# Designing a minibinder against a Nostocales GxxExxY protein

The target is a GxxExxY protein from Nostocales.

Target sequence: MNHEEAKETKEEERRMRRFSDEVERLAYGVIGAAIEVHRVLGAGFLERVYHQALATEFRLRGIPHKSKHLVAVNYKGYPIGEGELDFLVGDSF

Starting binder: MSKFKLKIFLEETGNRLKLEAPREFAGLLKKIAKILKEEFPNAEVYLEEDEENNIVRLEMYYPDEEEEEQ

This is the structural model for those sequences.
């Protein structure tokens, strides 16, 4: 090990920190949006109402998302069809 | 370059929030679970790691009485 390892380690720590901060901010934003929707609407509406409200809140907050995204469903490692999630948030491309 | 993907599932009545992410983000979902428990003390919050599918799952059930009612 040499003295220049400390500089490289600090750069790696900064990169990991920026990534973690961005992911954390995105996740907290999603949770904040979900909490706000629940605060405003309360319980008792059909899922479609909550889906549209959450989509609207994501747009108001500038949270990039995909609605009604299809994902593979596996049973014991075998694909058996597709499930639909309400939202996908994050870098998937 | 990011591999973070947060899958969000809503339940029929809006009483449940379910999140799934890759297992490497278990620490993040744990922090989120703590925030949710502090925000909704009467809510049920579950955190589970699924090693076989390499995901971490967080489920929260909102209490029905929380809204603006008295």
């Amino acid at each position: 090990m040499n003295h220049e390892e400390a500089k490289e380690t600090k750069e790696e720590e900064r990169r990991m920190r920026r990534f973690s901060d961005e992911v954390e901010r995105l996740a907290y934003g999603v949770i904040g949006a979900a909490i706000e929707v629940h605060r405003v609407l309360g319980a008792g509406f059909l899922e479609r109402v909550y889906h549209q409200a959450l989509a609207t809140e994501f747009r108001l907050r500038g949270i990039p998302h995909k609605s009604k995204h299809l994902v593979a469903v596996n049973y014991k490692g075998y694909p058996i069809g597709e499930g639909e999630l309400d939202f996908l948030v994050g870098d998937s491309f | 370059m990011s591999k973070f993907k947060l899958k969000i599932f809503l339940e029929e009545t809006g009483n449940r929030l379910k999140l799934e992410a890759p297992r490497e983000f278990a620490g993040l979902l744990k922090k989120i679970a703590k925030i949710l428990k502090e925000e909704f003390p009467n809510a049920e919050v579950y955190l589970e790691e699924d090693e076989e599918n390499n995901i971490v799952r967080l489920e929260m059930y909102y209490p029905d009485e929380e809204e603006e009612e008295q």

All structures and outcomes here are computed predictions of binding, not measurements.

## 1. L6W, L10Y and F25L

In the starting binder, first-strand L6 rests on target V30 and pairs its backbone with target V89. L10, on the same strand, contacts target E47, Y50, H51, L54 and D86, while loop residue F25 covers target F19 and V23. With all three edited, the modelled interface deteriorates. No reliable pose emerges. The larger aromatics may crowd the leucine sites, though any of the edits could be responsible.

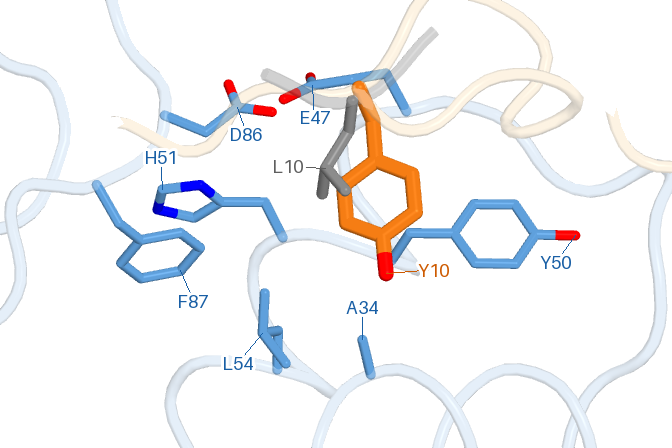
L10Y near target E47, Y50, H51, L54 and D86, with the old side chain gray, the new one orange and target residues blue. Here and below, any dashes link polar atoms that lie close in one sampled model; the text counts only contacts that most of the models share.

## 2. K7H and E66I

Binder K7, in the first strand, lies against target L85, and loop residue E66 has no lasting partner. The pair is predicted to weaken binding. The binder cannot be placed with confidence, so contacts offer no explanation.

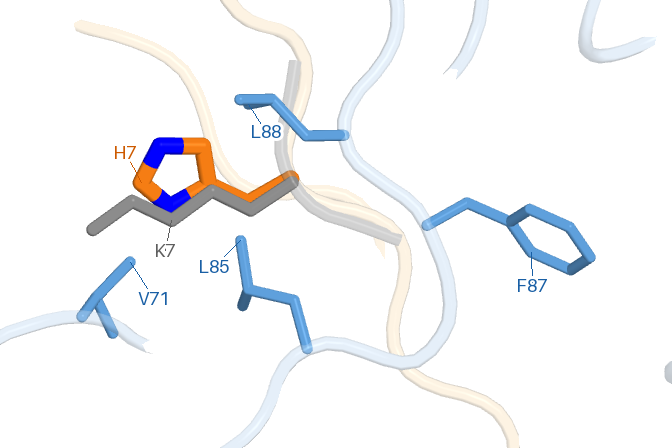
K7H beside target V71, L85, F87 and L88.

## 3. E12D, N15S and L17K

Binder loop residue E12 shares a backbone hydrogen bond with target E47. In the second strand, N15 grazes target A43 and L17 sits on target A34. This variant is predicted to be severely damaging, and its docking is uncertain. Placing a charged lysine against a nonpolar helix face is a plausible cost, but is not tested alone.

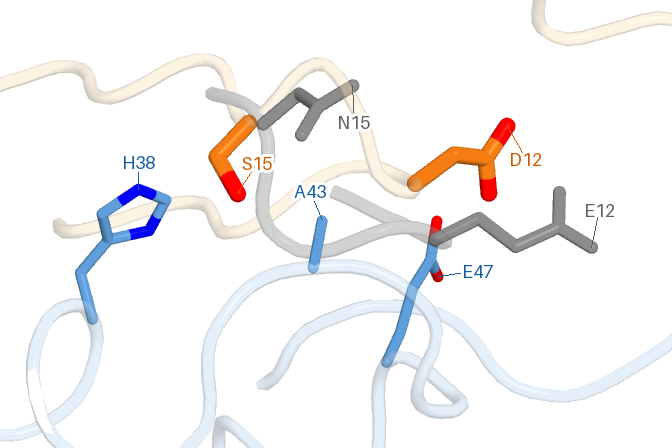
E12D and N15S with target H38, A43 and E47.

## 4. K5Q and T13G

Binder K5, in the first strand, touches target S92, while T13 only brushes the target's A43–F45 loop and Y50. The modelled interface improves, making this the best design so far.

Q5 now lies on target L88, and binder I8 gains target V89. G13 hydrogen-bonds through its backbone to target G44, F45 and Y50. Removing the branched threonine may let the two loops approach, although K5Q could share the credit.

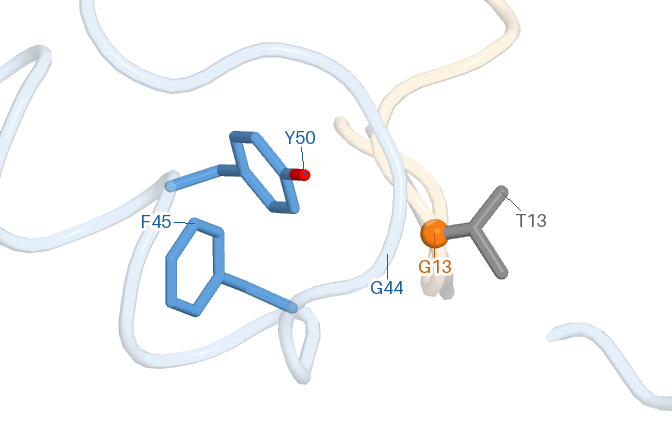
T13G near target G44, F45 and Y50.

## 5. M1V, E11Q and G13D

Binder M1 has no steady contact, strand residue E11 skims target E47, and G13 holds the new loop hydrogen bonds. The edits are predicted to be tolerated, with little change, and are not kept. V1 and Q11 behave like their predecessors. D13 retains the bonds to target G44 and Y50 but not F45, so glycine appears not to be essential.

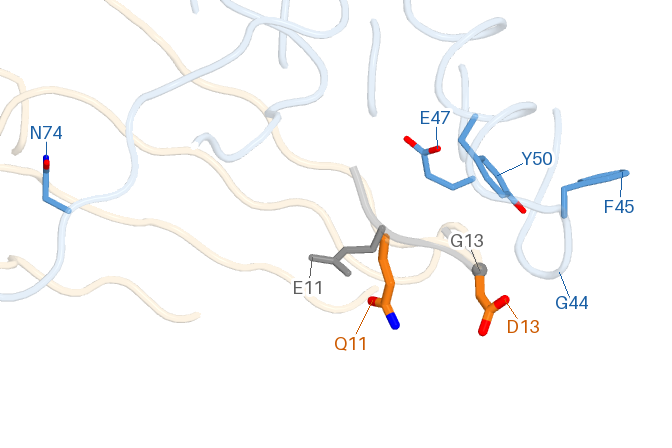
G13D and E11Q with target G44, F45, E47 and Y50.

## 6. L10F, E12Q and G13N

Binder L10 nestles among target Y50, H51, L54 and D86. E12 lightly touches target F45 and E47, and G13 bonds to the target loop. Changing them is predicted to weaken binding.

F10 loses its packing with target H51 and D86, though the backbone bond to D86 survives. Q12 disengages, and N13 makes only glancing contact. Both aromatics tried at position 10 accompany setbacks, suggesting a site better sized for leucine.

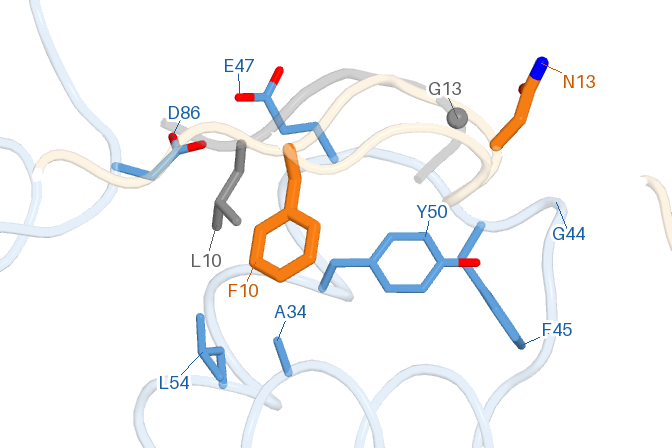
L10F and G13N near target G44, F45, Y50, L54 and D86.

## 7. Q5E and L28A

Binder Q5 lies on target L88, and helix residue L28 spans target E24 and A27. Here the modelled interface deteriorates. E5 keeps its partner, but A28 no longer reaches target A27, and binder L6 shifts from target V30 to L26. Alanine probably leaves the space between the helices underfilled, and the added charge at position 5 may also matter.

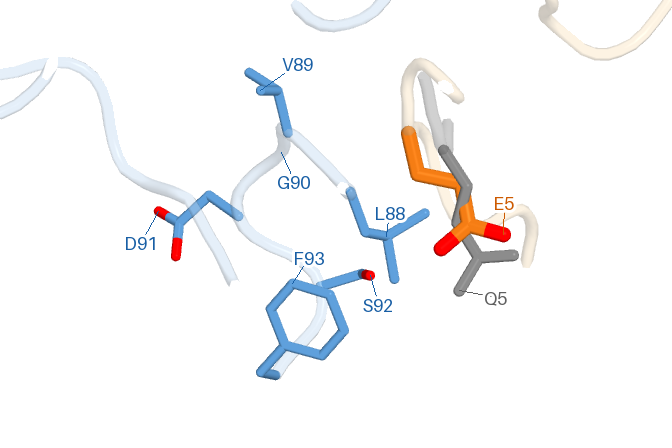
Q5E beside target L88, D91 and S92.

## 8. K7H and F40L

Binder K7 rests on target L85, and F40, just past the binder helix, rests on target I35. This combination is predicted to be advantageous and becomes the best design so far.

H7 keeps its contact, L40 barely reaches target I35, and binder I32 gains target A27. Meanwhile, G13 loses its bonds to target G44 and Y50, so contacts do not readily explain the gain. K7H also appears in the unfavorable variant 2, so its value may depend on the surrounding sequence.

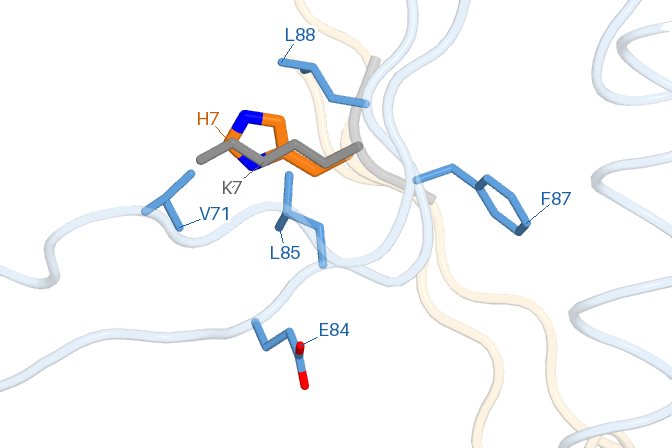
K7H with target E84, L85, F87 and L88.

## 9. K31L, L36F and Y62L

On the binder helix, K31 forms a salt bridge with target E24, and L36 meets target I31 and I35. Y62, in the fourth strand, lies on target H38 and hydrogen-bonds to the backbone of target A34. Weaker binding is predicted for this variant. F36 and L62 preserve the packing, but both polar links disappear. Leucine can supply neither, which probably contributes.

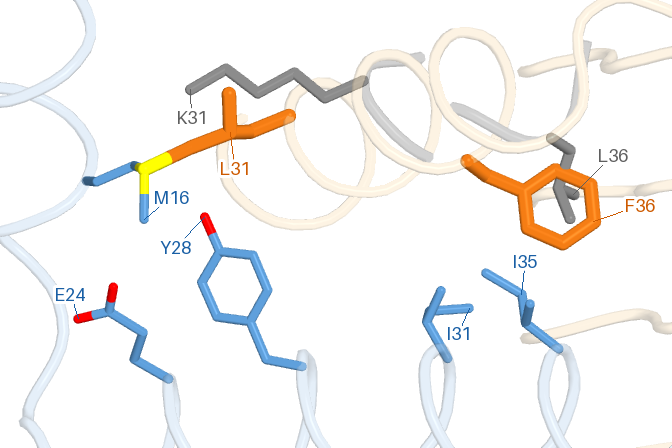
L36F and K31L near target E24, Y28, I31 and I35.

## 10. A21G and R23L

Neither A21, in the binder's second strand, nor loop residue R23 has a steady target contact. The modelled interface deteriorates sharply. The replacements make no steady contact either, so the cause may lie within the binder: glycine tends to destabilize strands, and leucine puts a nonpolar group in place of a charge.

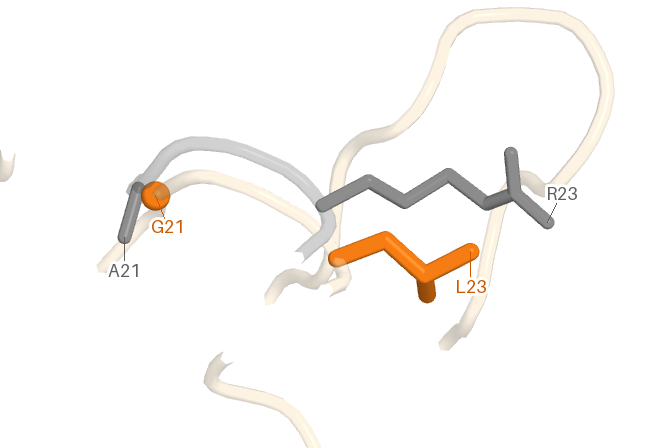
A21G and R23L, with no target residue close enough to be drawn.

## 11. F4L and E39A

Binder F4, just before the first strand, touches target V23 and pairs its backbone with target D91. Helix residue E39 leans on target I35. The edits are predicted to be damaging. L4 keeps both partners and adds target L26, but A39 loses contact and binder Q5 leaves target L88. The smaller side chains may simply cover less surface.

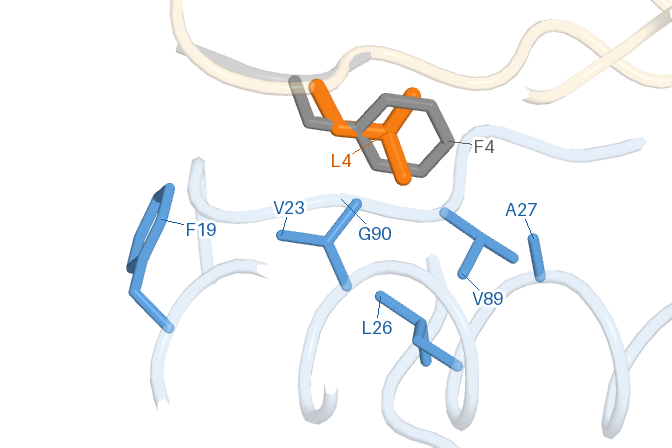
F4L among target F19, V23, L26 and V89.

## 12. F4Y and E39I

The same binder positions change again: F4 at target V23 and D91, and E39 at target I35. Binding is predicted to weaken greatly, and no dependable pose is found. A hydroxyl may be unwelcome at the largely nonpolar position 4 site, or isoleucine may fit the helix end poorly.

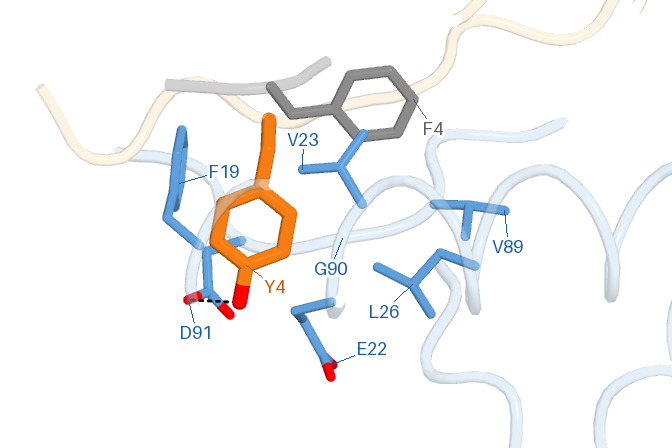
F4Y near target F19, V23, L26 and D91.

## 13. L17M, F25D and E68L

Binder L17 grazes target I31 and A34, F25 covers target F19 and V23, and tail residue E68 has no steady partner. The modelled interface deteriorates markedly. M17 settles on target A34 and L68 stays free, while D25 loses the phenylalanine's contacts. Aspartate is a poor match for that hydrophobic patch and is the likeliest cause.

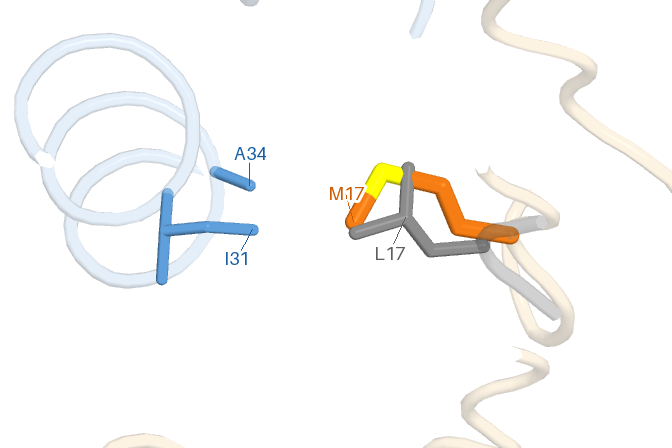
L17M beside target I31 and A34.

## 14. F4Y and H7W

Binder F4 contacts target V23 and D91, and H7 contacts target L85. Enlarging both is predicted to be highly damaging.

Y4 spreads onto target F19 and G90, and W7 reaches target V71. However, Y4 lacks the backbone bond to target D91, binder L6 leaves target V30, and binder K31 loses its salt bridge. The extra bulk may displace the binder. Both variants containing F4Y fare badly, though neither isolates it.

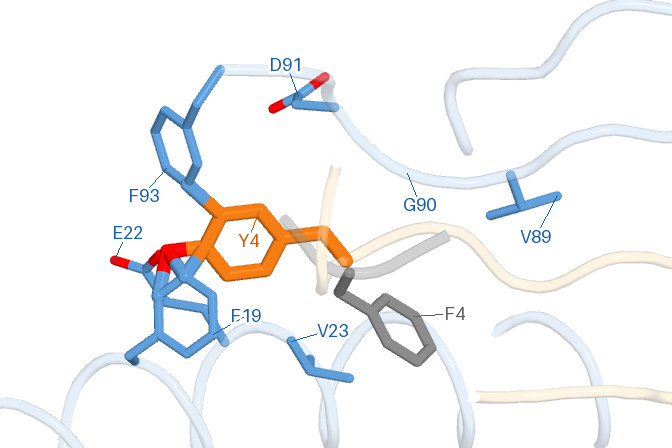
F4Y with target F19, V23, G90 and D91.

## 15. H7S, F9P and G13T

Binder H7 and F9 both lie against target L85, while G13 lightly touches target F45–E47 and Y50. A large loss of binding is predicted, with no trustworthy pose. Proline is the main suspect, since it lacks an amide hydrogen and could distort the strand beside binder I8, which pairs with target D86 and F87.

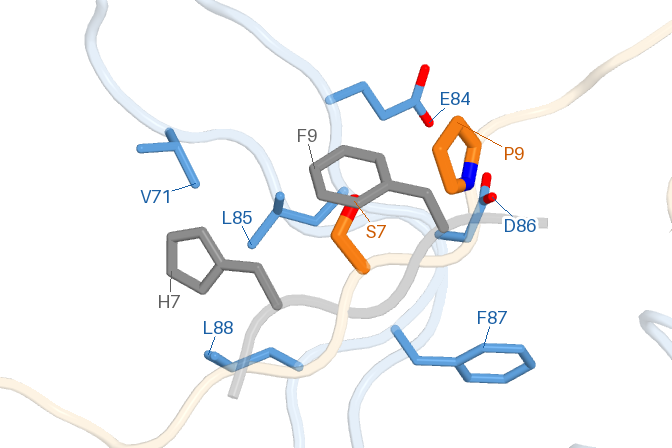
H7S and F9P along target E84–L88.

## 16. L6M and L28F

Binder L6 sits between target V30 and V89, and L28 meets target E24 and A27. With these edits the modelled interface deteriorates substantially.

M6 adds target L26 and A27, but F28 moves to target S20 and V23. Binder I32 and L36 lose target I31 and I35, respectively, suggesting that the ring pushes the helix out of place. With variant 7, this points to a medium-sized residue at position 28.

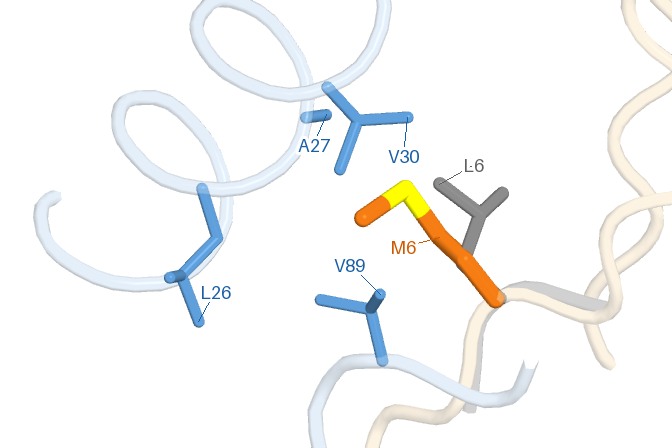
L6M near target L26, A27, V30 and V89.

## 17. L19I, I32M and E68L

Binder L19, in the second strand, touches target I31. Helix residue I32 meets target A27, Y28 and I31, and E68 has no steady partner. The variant is predicted to strengthen binding and becomes the best design so far.

I19 only skims target V30 and I31, M32 keeps target A27 and I31, and L68 remains free. Elsewhere, binder I35 gains target I31, and binder E39 forms a backbone hydrogen bond with target R39. Flexible methionine may help the helix settle, but no single edit can be credited.

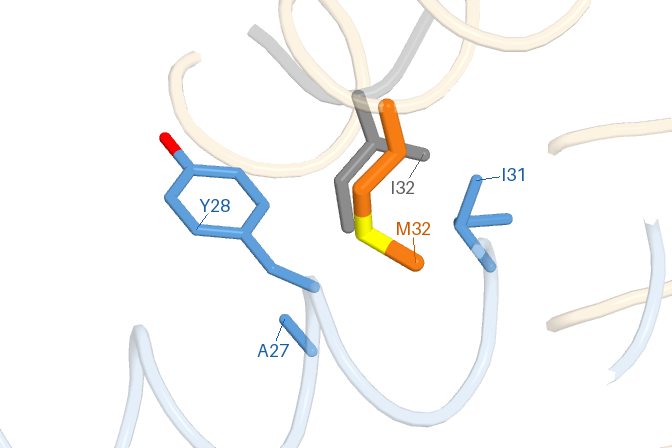
I32M against target A27, Y28 and I31.

## 18. F25D and E69A

Binder F25 rests on target V23, and tail residue E69 has no lasting contact. This pair is predicted to weaken binding. Neither replacement engages the target, and binder Y62 loses target G42 and A43. As in variant 13, giving up a hydrophobic contact for aspartate is the probable cost.

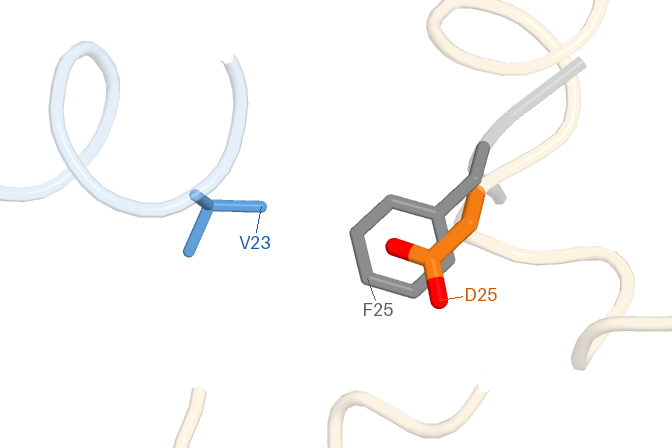
F25D beside target V23.

## The resulting design

Variant 17 is the best overall, carrying K5Q, K7H, T13G, L19I, I32M, F40L and E68L. Its modelled interface is confident and greatly improved over the start.

Final binder: MSKFQLHIFLEEGGNRLKIEAPREFAGLLKKMAKILKEELPNAEVYLEEDEENNIVRLEMYYPDEEELEQ

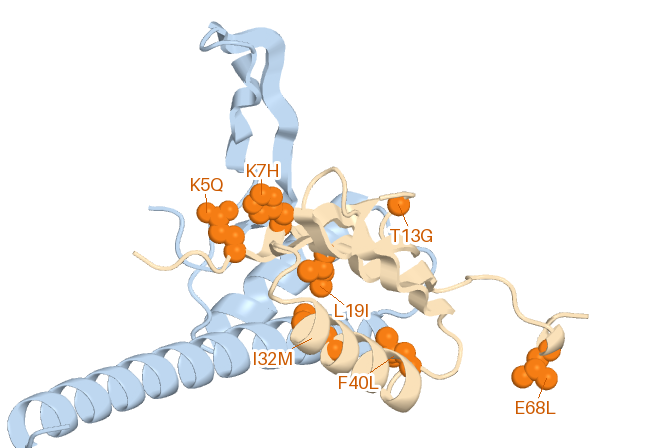
The final complex, with the target pale blue, the binder pale orange and side chains that differ from the start as orange spheres.

## What the predictions favor

The predictions favor a binder whose first strand extends the target's sheet, with F4, L6, I8 and L10 bonding through their backbones along target D86–D91. Preferred side chains are phenylalanine at binder position 4, near target V23 and L26, and medium aliphatics at 6, 8 and 10, near target V30, F58 and Y50. Glutamine at 5 and histidine at 7 are compatible with target L88 and L85. Glycine suits position 13, and aspartate appears tolerated.

Against the target helix, the predictions favor binder F25 on target V23, and L28, M32, I35 and L36 along the face running from target A27 to I35. At the edge, binder E39 forms a salt bridge with target R39, and binder Y62 rests on target H38, G42 and A43.

Variants fare worse with tyrosine at binder position 4, aromatics at 10 or 28, proline in the pairing strand, charges at 17 or 25, or leucines at 31 and 62. Because edits always come in groups, these preferences remain inferences. Extra contacts at one position seem of little value when the strand pairing or helix packing slips elsewhere.